# Nanobody variants against a bacterial polyhydroxyalkanoic acid system protein

Target, a bacterial polyhydroxyalkanoic acid system protein: MEKIIERKLEAGSSIKLQEKLDSRMNELKKKFGGEEMSYYWGQEKKKLMIKSRYFTGEIHLTPKSLQMWIDIPFLFRPFKGKVVTELTNEINSIVNNGENYENTQQAV

Starting nanobody binder, numbered sequentially along the chain: QVQLQESGGGLVQAGGSLRLSCAASGNITSDNVMGWYRQAPGKEREFVAGIVRSRIKYADSVKGRFTISRDNAKNTVYLQMNSLKPEDTAVYYCAAFVSSDWRDYWGQGTQVTVSS

A model of the two together, with the target as the first chain:
């Protein structure tokens, strides 16, 4: 696995991020028919494990940081730049909007 | 199980063209990554071209000369190789990543030889 992003967190924000990550993953899973993505939390919700069609990933939460780690299958590696960009944008959106997450309703 | 069968390799003069085909059997759809890799003697296997859904990627060394395409009805991927050079001489392998198995599948390879 390789680390693709690391963000510093303000004290106390990691619990809100756990809830937002759960909500985001559930939305994506429902939007795309459910069986193409799965996720589960490790003990104490310190790691979120993700399996998608084209990569596996882990989100590591500490009181001070969020890290995203990915593993991309050999044959998908030529396409990895787009995956990294999209994941980075999603993580930055969630972290940057810590207190006031936008209430976006549209599925696209 | 997924099986991949290449065809269309052979001997061709520099500047010539060849079209490779890869017929896939088993549970393969356009959502699976498919592509072409090649290995020249004494070299590592290298990426040539790949396709997943509507997205296509080429190695820089083949851009503008090679074209990958897919016939979903026949479950077949093609590599049109134009303006062939002696350095394109290699065994060409078809490959597919199948997400349900989380596994790469490889064909047996087809020889392409470009004479100067």
């Amino acid at each position: 696995m390789e680390k693709i992003i690391e963000r510093k967190l303000e004290a106390g924000s990691s619990i809100k991020l756990q809830e937002k990550l759960d909500s985001r993953m559930n939305e994506l899973k429902k939007k795309f028919g459910g069986e193409e993505m799965s996720y589960y939390w490790g003990q104490e919700k310190k790691k979120l494990m993700i399996k998608s069609r084209y990569f596996t990933g882990e989100i590591h939460l500490t009181p001070k940081s969020l890290q995203m780690w990915i593993d991309i299958p050999f044959l998908f590696r030529p396409f990895k730049g787009k995956v990294v960009t999209e994941l980075t944008n999603e993580i930055n959106s969630i972290v940057n909007n810590g207190e006031n997450y936008e209430n976006t309703q549209q599925a696209v | 199980q997924v099986q991949l069968q290449e065809s269309g390799g052979g001997l061709v003069q520099a500047g010539g063209s060849l079209r490779l085909s890869c017929a896939a059997s088993g549970n393969i759809t356009s959502d699976n990554v498919m592509g072409w890799y090649r290995q020249a003697p004494g070299k590592e296997r290298e990426f040539v071209a790949g396709i997943v859904r509507s997205r296509i990627k080429y190695a820089d060394s083949v851009k503008g000369r090679f074209t990958i395409s897919r016939d979903n009805a026949k479950n077949t991927v093609y590599l049109q190789m134009n303006s062939l050079k002696p350095e394109d001489t290699a065994v060409y392998y078809c490959a597919a990543f199948v997400s349900s198995d989380w596994r790469d599948y490889w064909g047996q390879g087809t020889q392409v030889t470009v004479s100067s």

All structures and binding effects described here are computed predictions, not measurements.

## Variant 1

Does p.Gly50Gln + p.Ile51Val + p.Asp104Glu increase affinity?

Prediction: No, affinity falls sharply from that of the starting design. The binder's CDR2 residues Gly50 and Ile51 originally graze target Phe79, while Asp104 in CDR3 rests against target Leu75. The variant has no reliable pose, so crowding by the longer glutamine or glutamate is only a possibility.

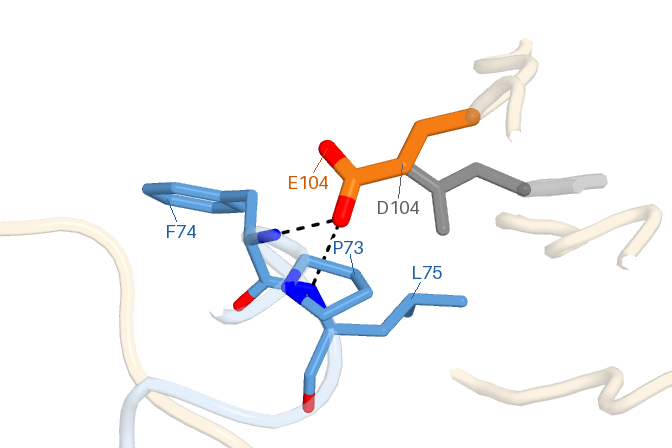
The site of p.Asp104Glu near target Pro73, Phe74 and Leu75, with the old side chain gray, the new one orange and target residues blue. Here and below, any dashes link polar atoms that lie close in one sampled model; the description keeps to bonds found in a majority of the models.

## Variant 2

Does p.Asp31Ile + p.Val52Leu + p.Arg53Leu + p.Trp102Phe make the binder stick better?

Prediction: No, binding worsens. In the starting design, binder Asp31 and Val52 both contact target Tyr54, and binder Trp102 covers target Arg53 through Thr56, plus Pro73. Binder Arg53 sits near the target's own Arg53. Removing that like-charge pairing looks helpful, but no dependable pose emerges to explain the loss.

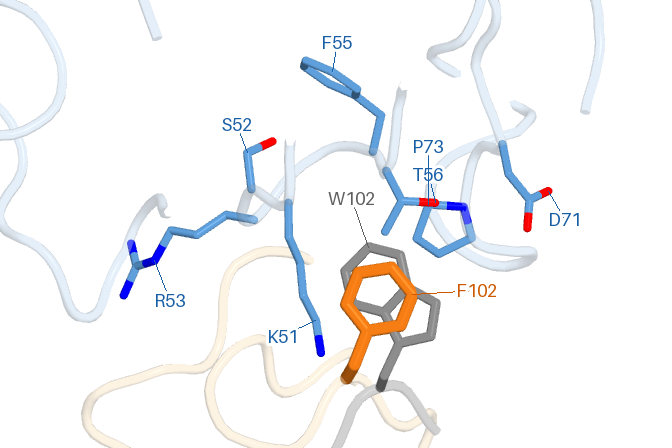
The site of p.Trp102Phe beside target Arg53, Phe55, Thr56 and Pro73.

## Variant 3

Is p.Gly50Ala + p.Arg53Ile + p.Phe97Leu + p.Trp102Ser deleterious to binding?

Prediction: Yes, severely. Alongside two CDR2 changes, the binder gives up both CDR3 rings: Phe97, which lies against target Pro73 and Leu75, and the broadly contacting Trp102. The binder can no longer be placed with confidence, plausibly because so much packing surface is gone.

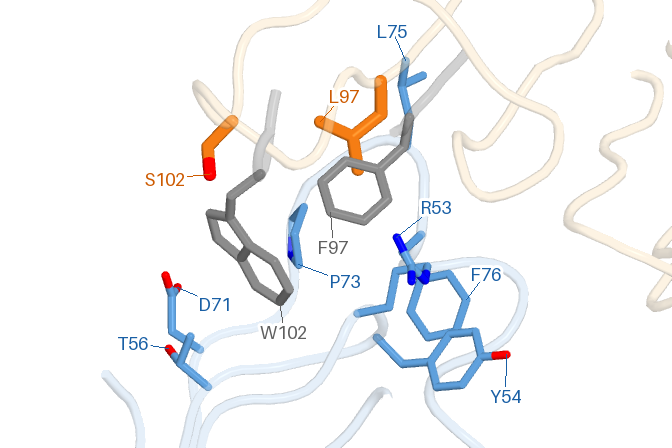
The sites of p.Trp102Ser and p.Phe97Leu near target Tyr54, Pro73 and Leu75.

## Variant 4

Could p.Ile51Leu + p.Arg55Ser + p.Phe97Asn + p.Asp104Ser cost the binder some grip?

Prediction: Yes, the grip loosens. Serine removes a positive charge near target Lys82, but also the arginine that leans on target Phe79. Binder Phe97 and Asp104, both against target Leu75, become small polar residues that may cover it poorly. The resulting pose is too uncertain to check this.

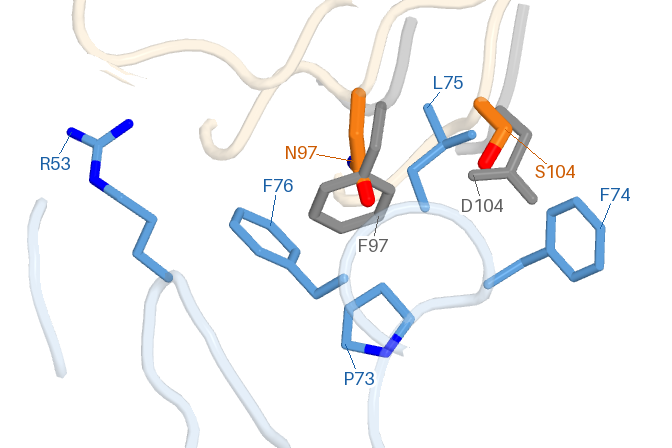
The sites of p.Phe97Asn and p.Asp104Ser near target Pro73, Phe74 and Leu75.

## Variant 5

What does p.Val33Asp + p.Val52Leu + p.Arg53Leu + p.Asp101Glu do to binding?

Prediction: Binding strengthens, and all four substitutions carry forward. The pose shifts. In CDR1, binder position 33 trades most of its hydrophobic contacts for a salt bridge to target Arg53. Binder Leu52 meets target Leu75, Phe76 and Phe79, while binder Leu53 packs against target Arg53, Tyr54, Phe76 and Phe79. Position 101 makes no lasting contact before or after.

Binder Tyr37 also gains hydrogen bonds to the backbone of target Phe74 and Leu75, and binder Asp104 gains one to that of Phe74. Replacing repulsion with attraction probably helps. Both leucines also appear in variant 2, so their value seems to depend on the accompanying changes.

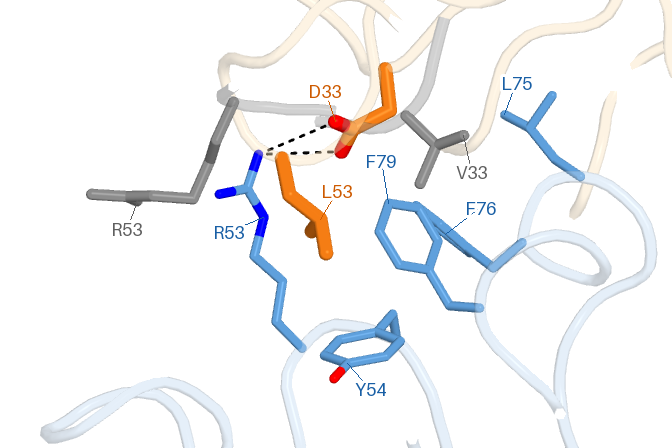
The sites of p.Val33Asp and p.Arg53Leu near target Arg53, Tyr54, Phe76 and Phe79.

## Variant 6

Is p.Asp33Glu + p.Lys57Thr + p.Asp104Thr a gain-of-affinity combination?

Prediction: No, affinity drops far below that of variant 5, the best design so far. Glutamate lengthens the binder's salt-bridging side chain. The threonines replace Lys57, which lies along target Pro78 and Phe79, and Asp104, which bonds to the target backbone. No credible pose remains, perhaps because these polar contacts need precise geometry.

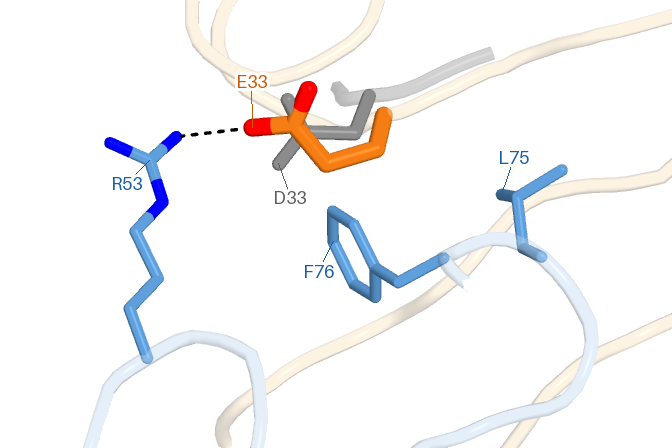
The site of p.Asp33Glu near target Arg53, Leu75 and Phe76.

## Variant 7

Would p.Leu52Val + p.Leu53Asn + p.Ala96Gly help the binder hold on?

Prediction: No, binding becomes much worse. Both binder leucines on target Phe76 and Phe79 are replaced, one by a shorter residue and one by a polar one. Binder Ala96 only brushes target Leu75. The pose is unresolved, but lost hydrophobic cover is a likely cause.

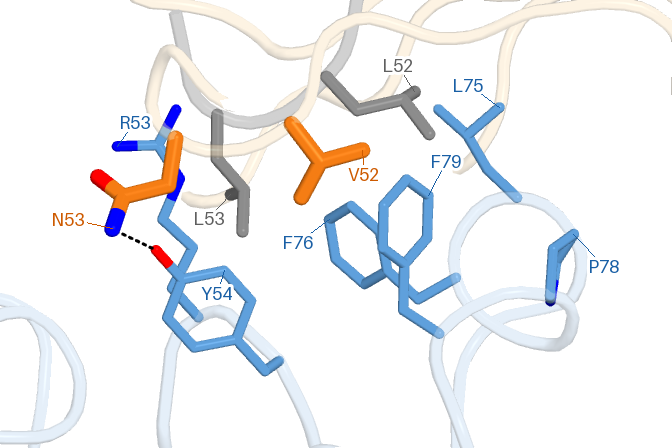
The sites of p.Leu52Val and p.Leu53Asn near target Tyr54, Phe76 and Phe79.

## Variant 8

Does p.Leu53Val + p.Lys57Leu + p.Asp104Glu harm binding?

Prediction: Yes, it is deleterious. Binder Val53 loses the leucine's steady contacts, and Leu57 keeps target Phe79 but not Pro78. Binder Glu104 bonds to the backbone of target Phe74 but no longer Leu75. Binder Tyr37 also loses its bond to Leu75, and Trp102 its contact with target Tyr54, suggesting a generally looser fit.

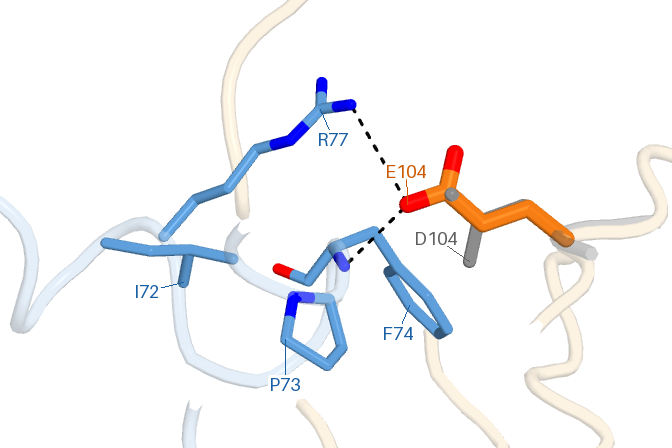
The site of p.Asp104Glu near target Pro73, Phe74 and Arg77, with the old binder laid onto the new pose.

## Variant 9

Could p.Lys57Met + p.Phe97Arg + p.Trp102Val loosen the binder's grip?

Prediction: Yes, greatly. Methionine could plausibly mimic the packing of binder Lys57. However, arginine puts a charge where binder Phe97 meets target Pro73 and Phe76, and valine has far less surface than Trp102. These two changes may explain why no convincing pose forms.

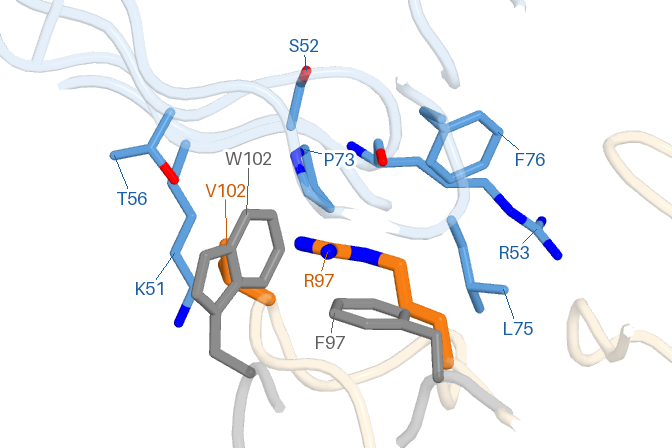
The sites of p.Trp102Val and p.Phe97Arg near target Arg53, Thr56, Pro73 and Phe76.

## Variant 10

What consequence does p.Asp31Ile + p.Met34Asp + p.Trp102Phe have for binding?

Prediction: Binding becomes stronger, and this is now the best design so far. Binder Phe102 keeps the tryptophan's contacts with target Tyr54, Phe55, Thr56 and Pro73, so a smaller ring appears sufficient. In CDR1, position 31 has no steady contact and position 34 skims target Leu75, both before and after. The contacts do not explain the gain.

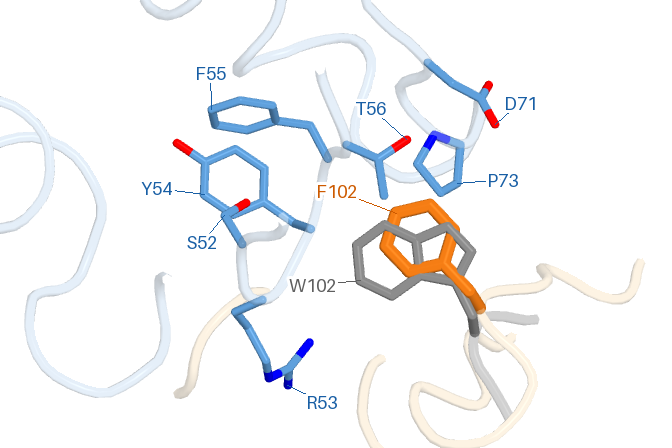
The site of p.Trp102Phe beside target Tyr54, Phe55, Thr56 and Pro73.

## Variant 11

Does p.Leu53Val + p.Val98Asp + p.Asp104Glu raise affinity?

Prediction: No, it reduces affinity. Binder Val53 retains the target's aromatic residues but loses target Arg53. Binder Glu104 keeps both backbone bonds and adds packing on target Pro73 and Phe74, while position 98 remains out of steady contact. Valine's shorter reach would fit both this result and variant 8, although both also carry Glu104.

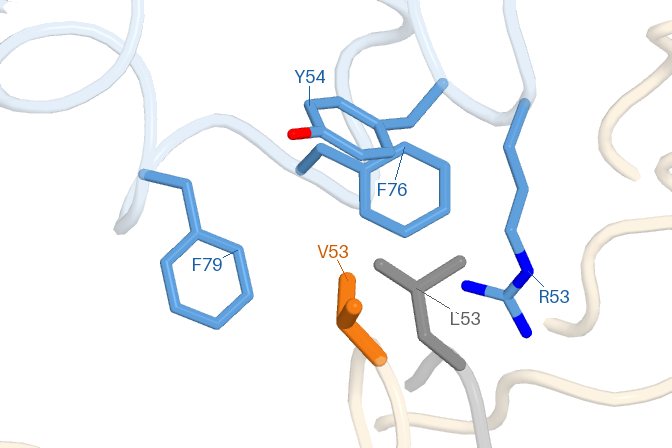
The site of p.Leu53Val near target Arg53, Tyr54, Phe76 and Phe79.

## Variant 12

Does p.Asp34Arg + p.Leu52Val + p.Phe102Ser make the binder stick better?

Prediction: No, binding is far worse, with no trustworthy pose. The binder reverses a charge at the fringe of target Leu75, shortens Leu52 and loses the ring against target Tyr54 through Thr56. Thinner packing on two separate patches is a reasonable explanation.

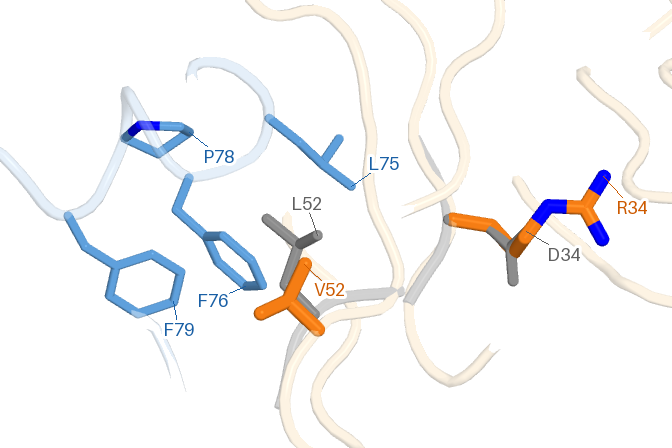
The sites of p.Leu52Val and p.Asp34Arg near target Leu75, Phe76 and Phe79, with the variant laid onto the earlier design's pose.

## Variant 13

Is p.Ser54Gly + p.Lys57Leu + p.Val98Asp deleterious to binding?

Prediction: No, it is advantageous, and it replaces variant 10 as the best design so far. Binder Leu57 contacts target Phe79 as the lysine does, but without a charge, which may suit that ring. Binder positions 54 and 98 make no steady contact either way. Leu57 and Asp98 appear in the weaker variants 8 and 11, respectively, so the source of the gain is uncertain.

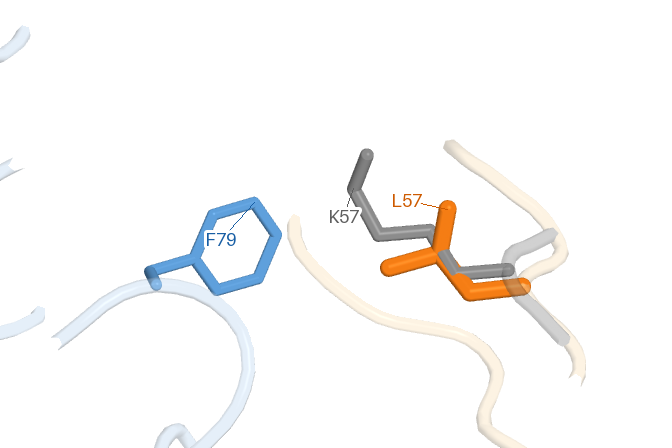
The site of p.Lys57Leu beside target Phe79.

## Variant 14

Could p.Asp33Asn + p.Gly35Tyr + p.Ala95Phe + p.Phe102Asn cost the binder some grip?

Prediction: Yes, a great deal. The asparagines remove the binder's salt-bridging charge and the ring at position 102. Bulky aromatics replace binder Gly35 and Ala95, which lie at the edge of target Leu75 and may have little spare room. Without a reliable pose, these effects cannot be separated.

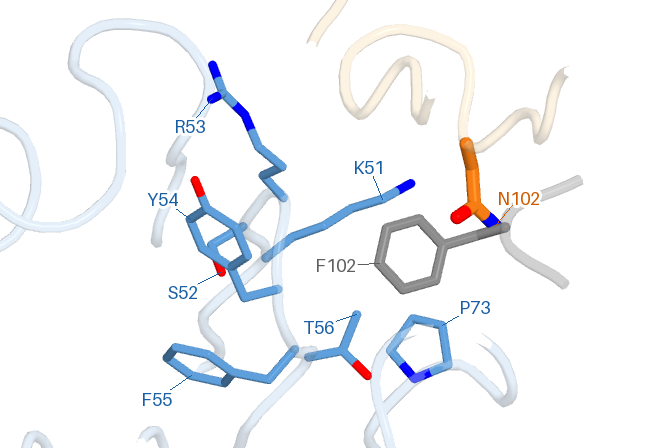
The site of p.Phe102Asn beside target Lys51, Tyr54, Phe55, Thr56 and Pro73.

## Variant 15

How does p.Leu52Phe + p.Leu57Tyr + p.Ala95Trp affect binding?

Prediction: Binding becomes much weaker. Rings replace two binder leucines on target Phe79, and tryptophan replaces the small alanine near target Leu75. Aromatic residues can pair well with such a surface, but no clear pose emerges, possibly because the added bulk does not fit.

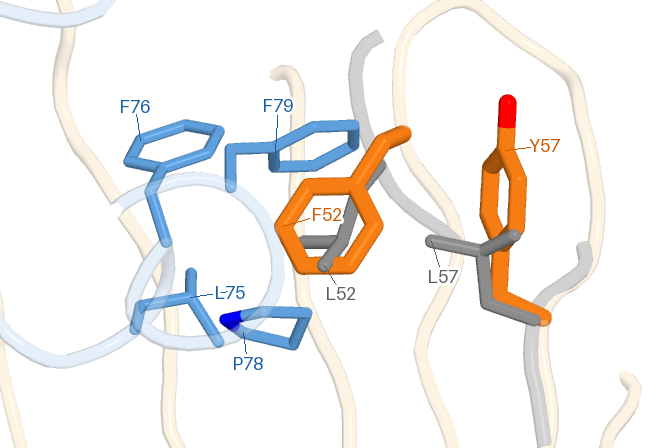
The sites of p.Leu52Phe and p.Leu57Tyr near target Leu75, Phe76 and Phe79, with the variant laid onto the earlier design's pose.

## Variant 16

Is p.Asn32Glu + p.Leu57Tyr + p.Phe97Val a gain-of-affinity combination?

Prediction: No, affinity falls steeply. Binder Glu32 turns a glancing contact with target Arg53 into a salt bridge, but also approaches the like-charged target Glu36. Binder Tyr57 stays on target Phe79, and Val97 keeps target Phe76 while exchanging Pro73 for Leu75. Binder Asp104 adds packing on target Phe74. Repulsion and the lost ring may outweigh the new contacts.

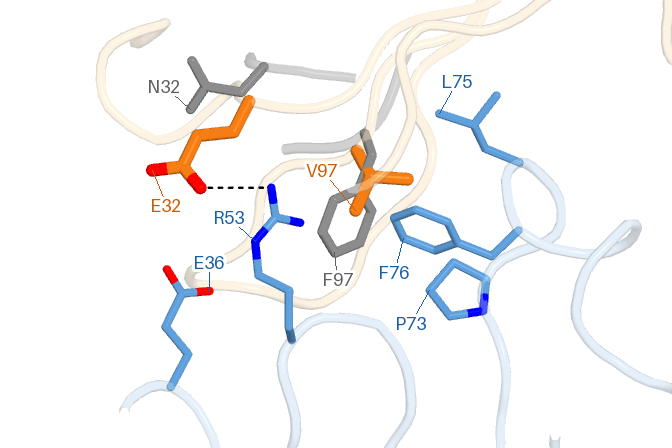
The sites of p.Phe97Val and p.Asn32Glu near target Glu36, Arg53, Pro73, Leu75 and Phe76.

## Variant 17

Would p.Asp34Trp + p.Leu52Phe + p.Leu57Val make the binder hold more tightly?

Prediction: No, binding worsens. Binder Trp34 still only grazes target Leu75, and Phe52 meets the same residues as the leucine. However, binder Val57 loses target Phe79, and the unchanged binder Leu53 loses target Tyr54, Phe76 and Phe79. The larger ring at position 52 may push its neighbor away.

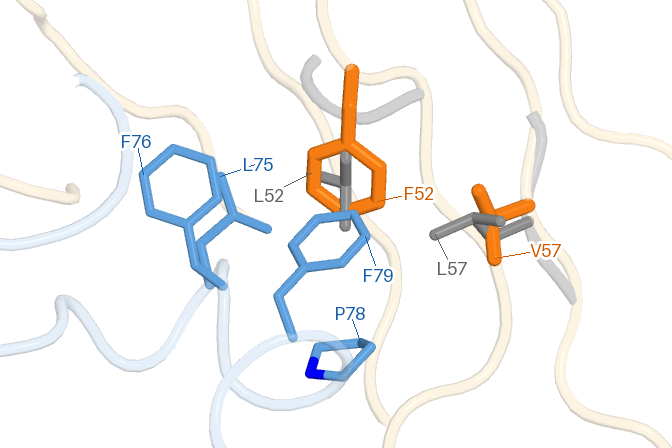
The sites of p.Leu52Phe and p.Leu57Val near target Leu75, Phe76 and Phe79.

## Variant 18

Is p.Leu53Arg + p.Arg55Leu + p.Phe97Tyr + p.Phe102Arg harmful to binding?

Prediction: Yes, strongly, and the pose becomes uncertain. Arginines replace two hydrophobic binder residues near the target's positive Lys51 and Arg53, probably exchanging packing for repulsion. The effects of the added hydroxyl at binder position 97 and the leucine at peripheral position 55 cannot be singled out.

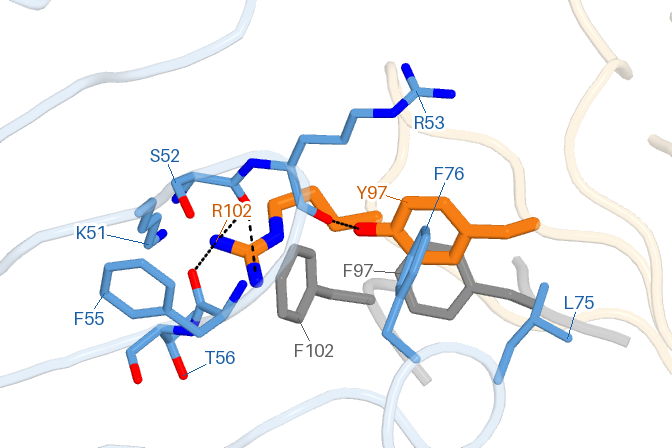
The sites of p.Phe102Arg and p.Phe97Tyr near target Lys51, Arg53, Phe55 and Phe76.

## Variant 19

Could p.Gly35Leu + p.Ala96Asn + p.Phe102Gly weaken the binder's grip?

Prediction: Yes, considerably. Two small binder residues bordering target Leu75 grow, while glycine removes the whole side chain that spans target Lys51, Tyr54 through Thr56, and Pro73. No dependable pose is found, consistent with every other non-aromatic replacement at position 102.

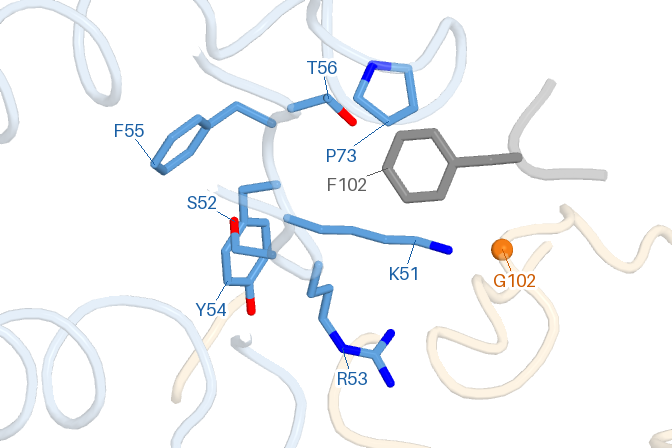
The site of p.Phe102Gly beside target Lys51, Tyr54, Phe55, Thr56 and Pro73.

## What the target asks of a binder

The best design overall is variant 13, which accumulates the substitutions of variants 5, 10 and 13. It is predicted to bind far better than the starting design, with a moderately confident interface.

Final sequence: QVQLQESGGGLVQAGGSLRLSCAASGNITSINDDGWYRQAPGKEREFVAGILLGRILYADSVKGRFTISRDNAKNTVYLQMNSLKPEDTAVYYCAAFDSSEFRDYWGQGTQVTVSS

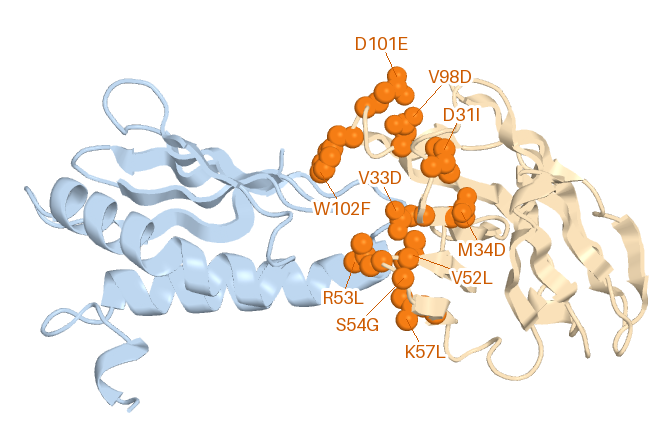
The whole final complex, with the target pale blue, the binder pale orange and side chains that differ from the start as orange spheres.

Because substitutions always come in groups, preferences at individual positions are inferences. The predictions favor hydrophobic cover for the target's Pro73 to Phe79 stretch, supplied by binder leucines at 52, 53 and 57 and phenylalanine at 97. Framework residues Arg45, Phe47 and Trp106 add packing. Binder position 102 appears to need an aromatic ring against target Tyr54 through Thr56 and Pro73. The favored polar contacts are binder Asp33 paired with target Arg53, and binder Tyr37 and Asp104 bonded to the backbone of target Phe74 and Leu75.

The predictions discourage positive binder charges near target Arg53, an acid close to target Glu36, and bulky residues at binder positions 35 and 95. They also favor keeping the CDR2 leucines over valines or aromatic rings, and leaving Phe97 and Asp104 in place.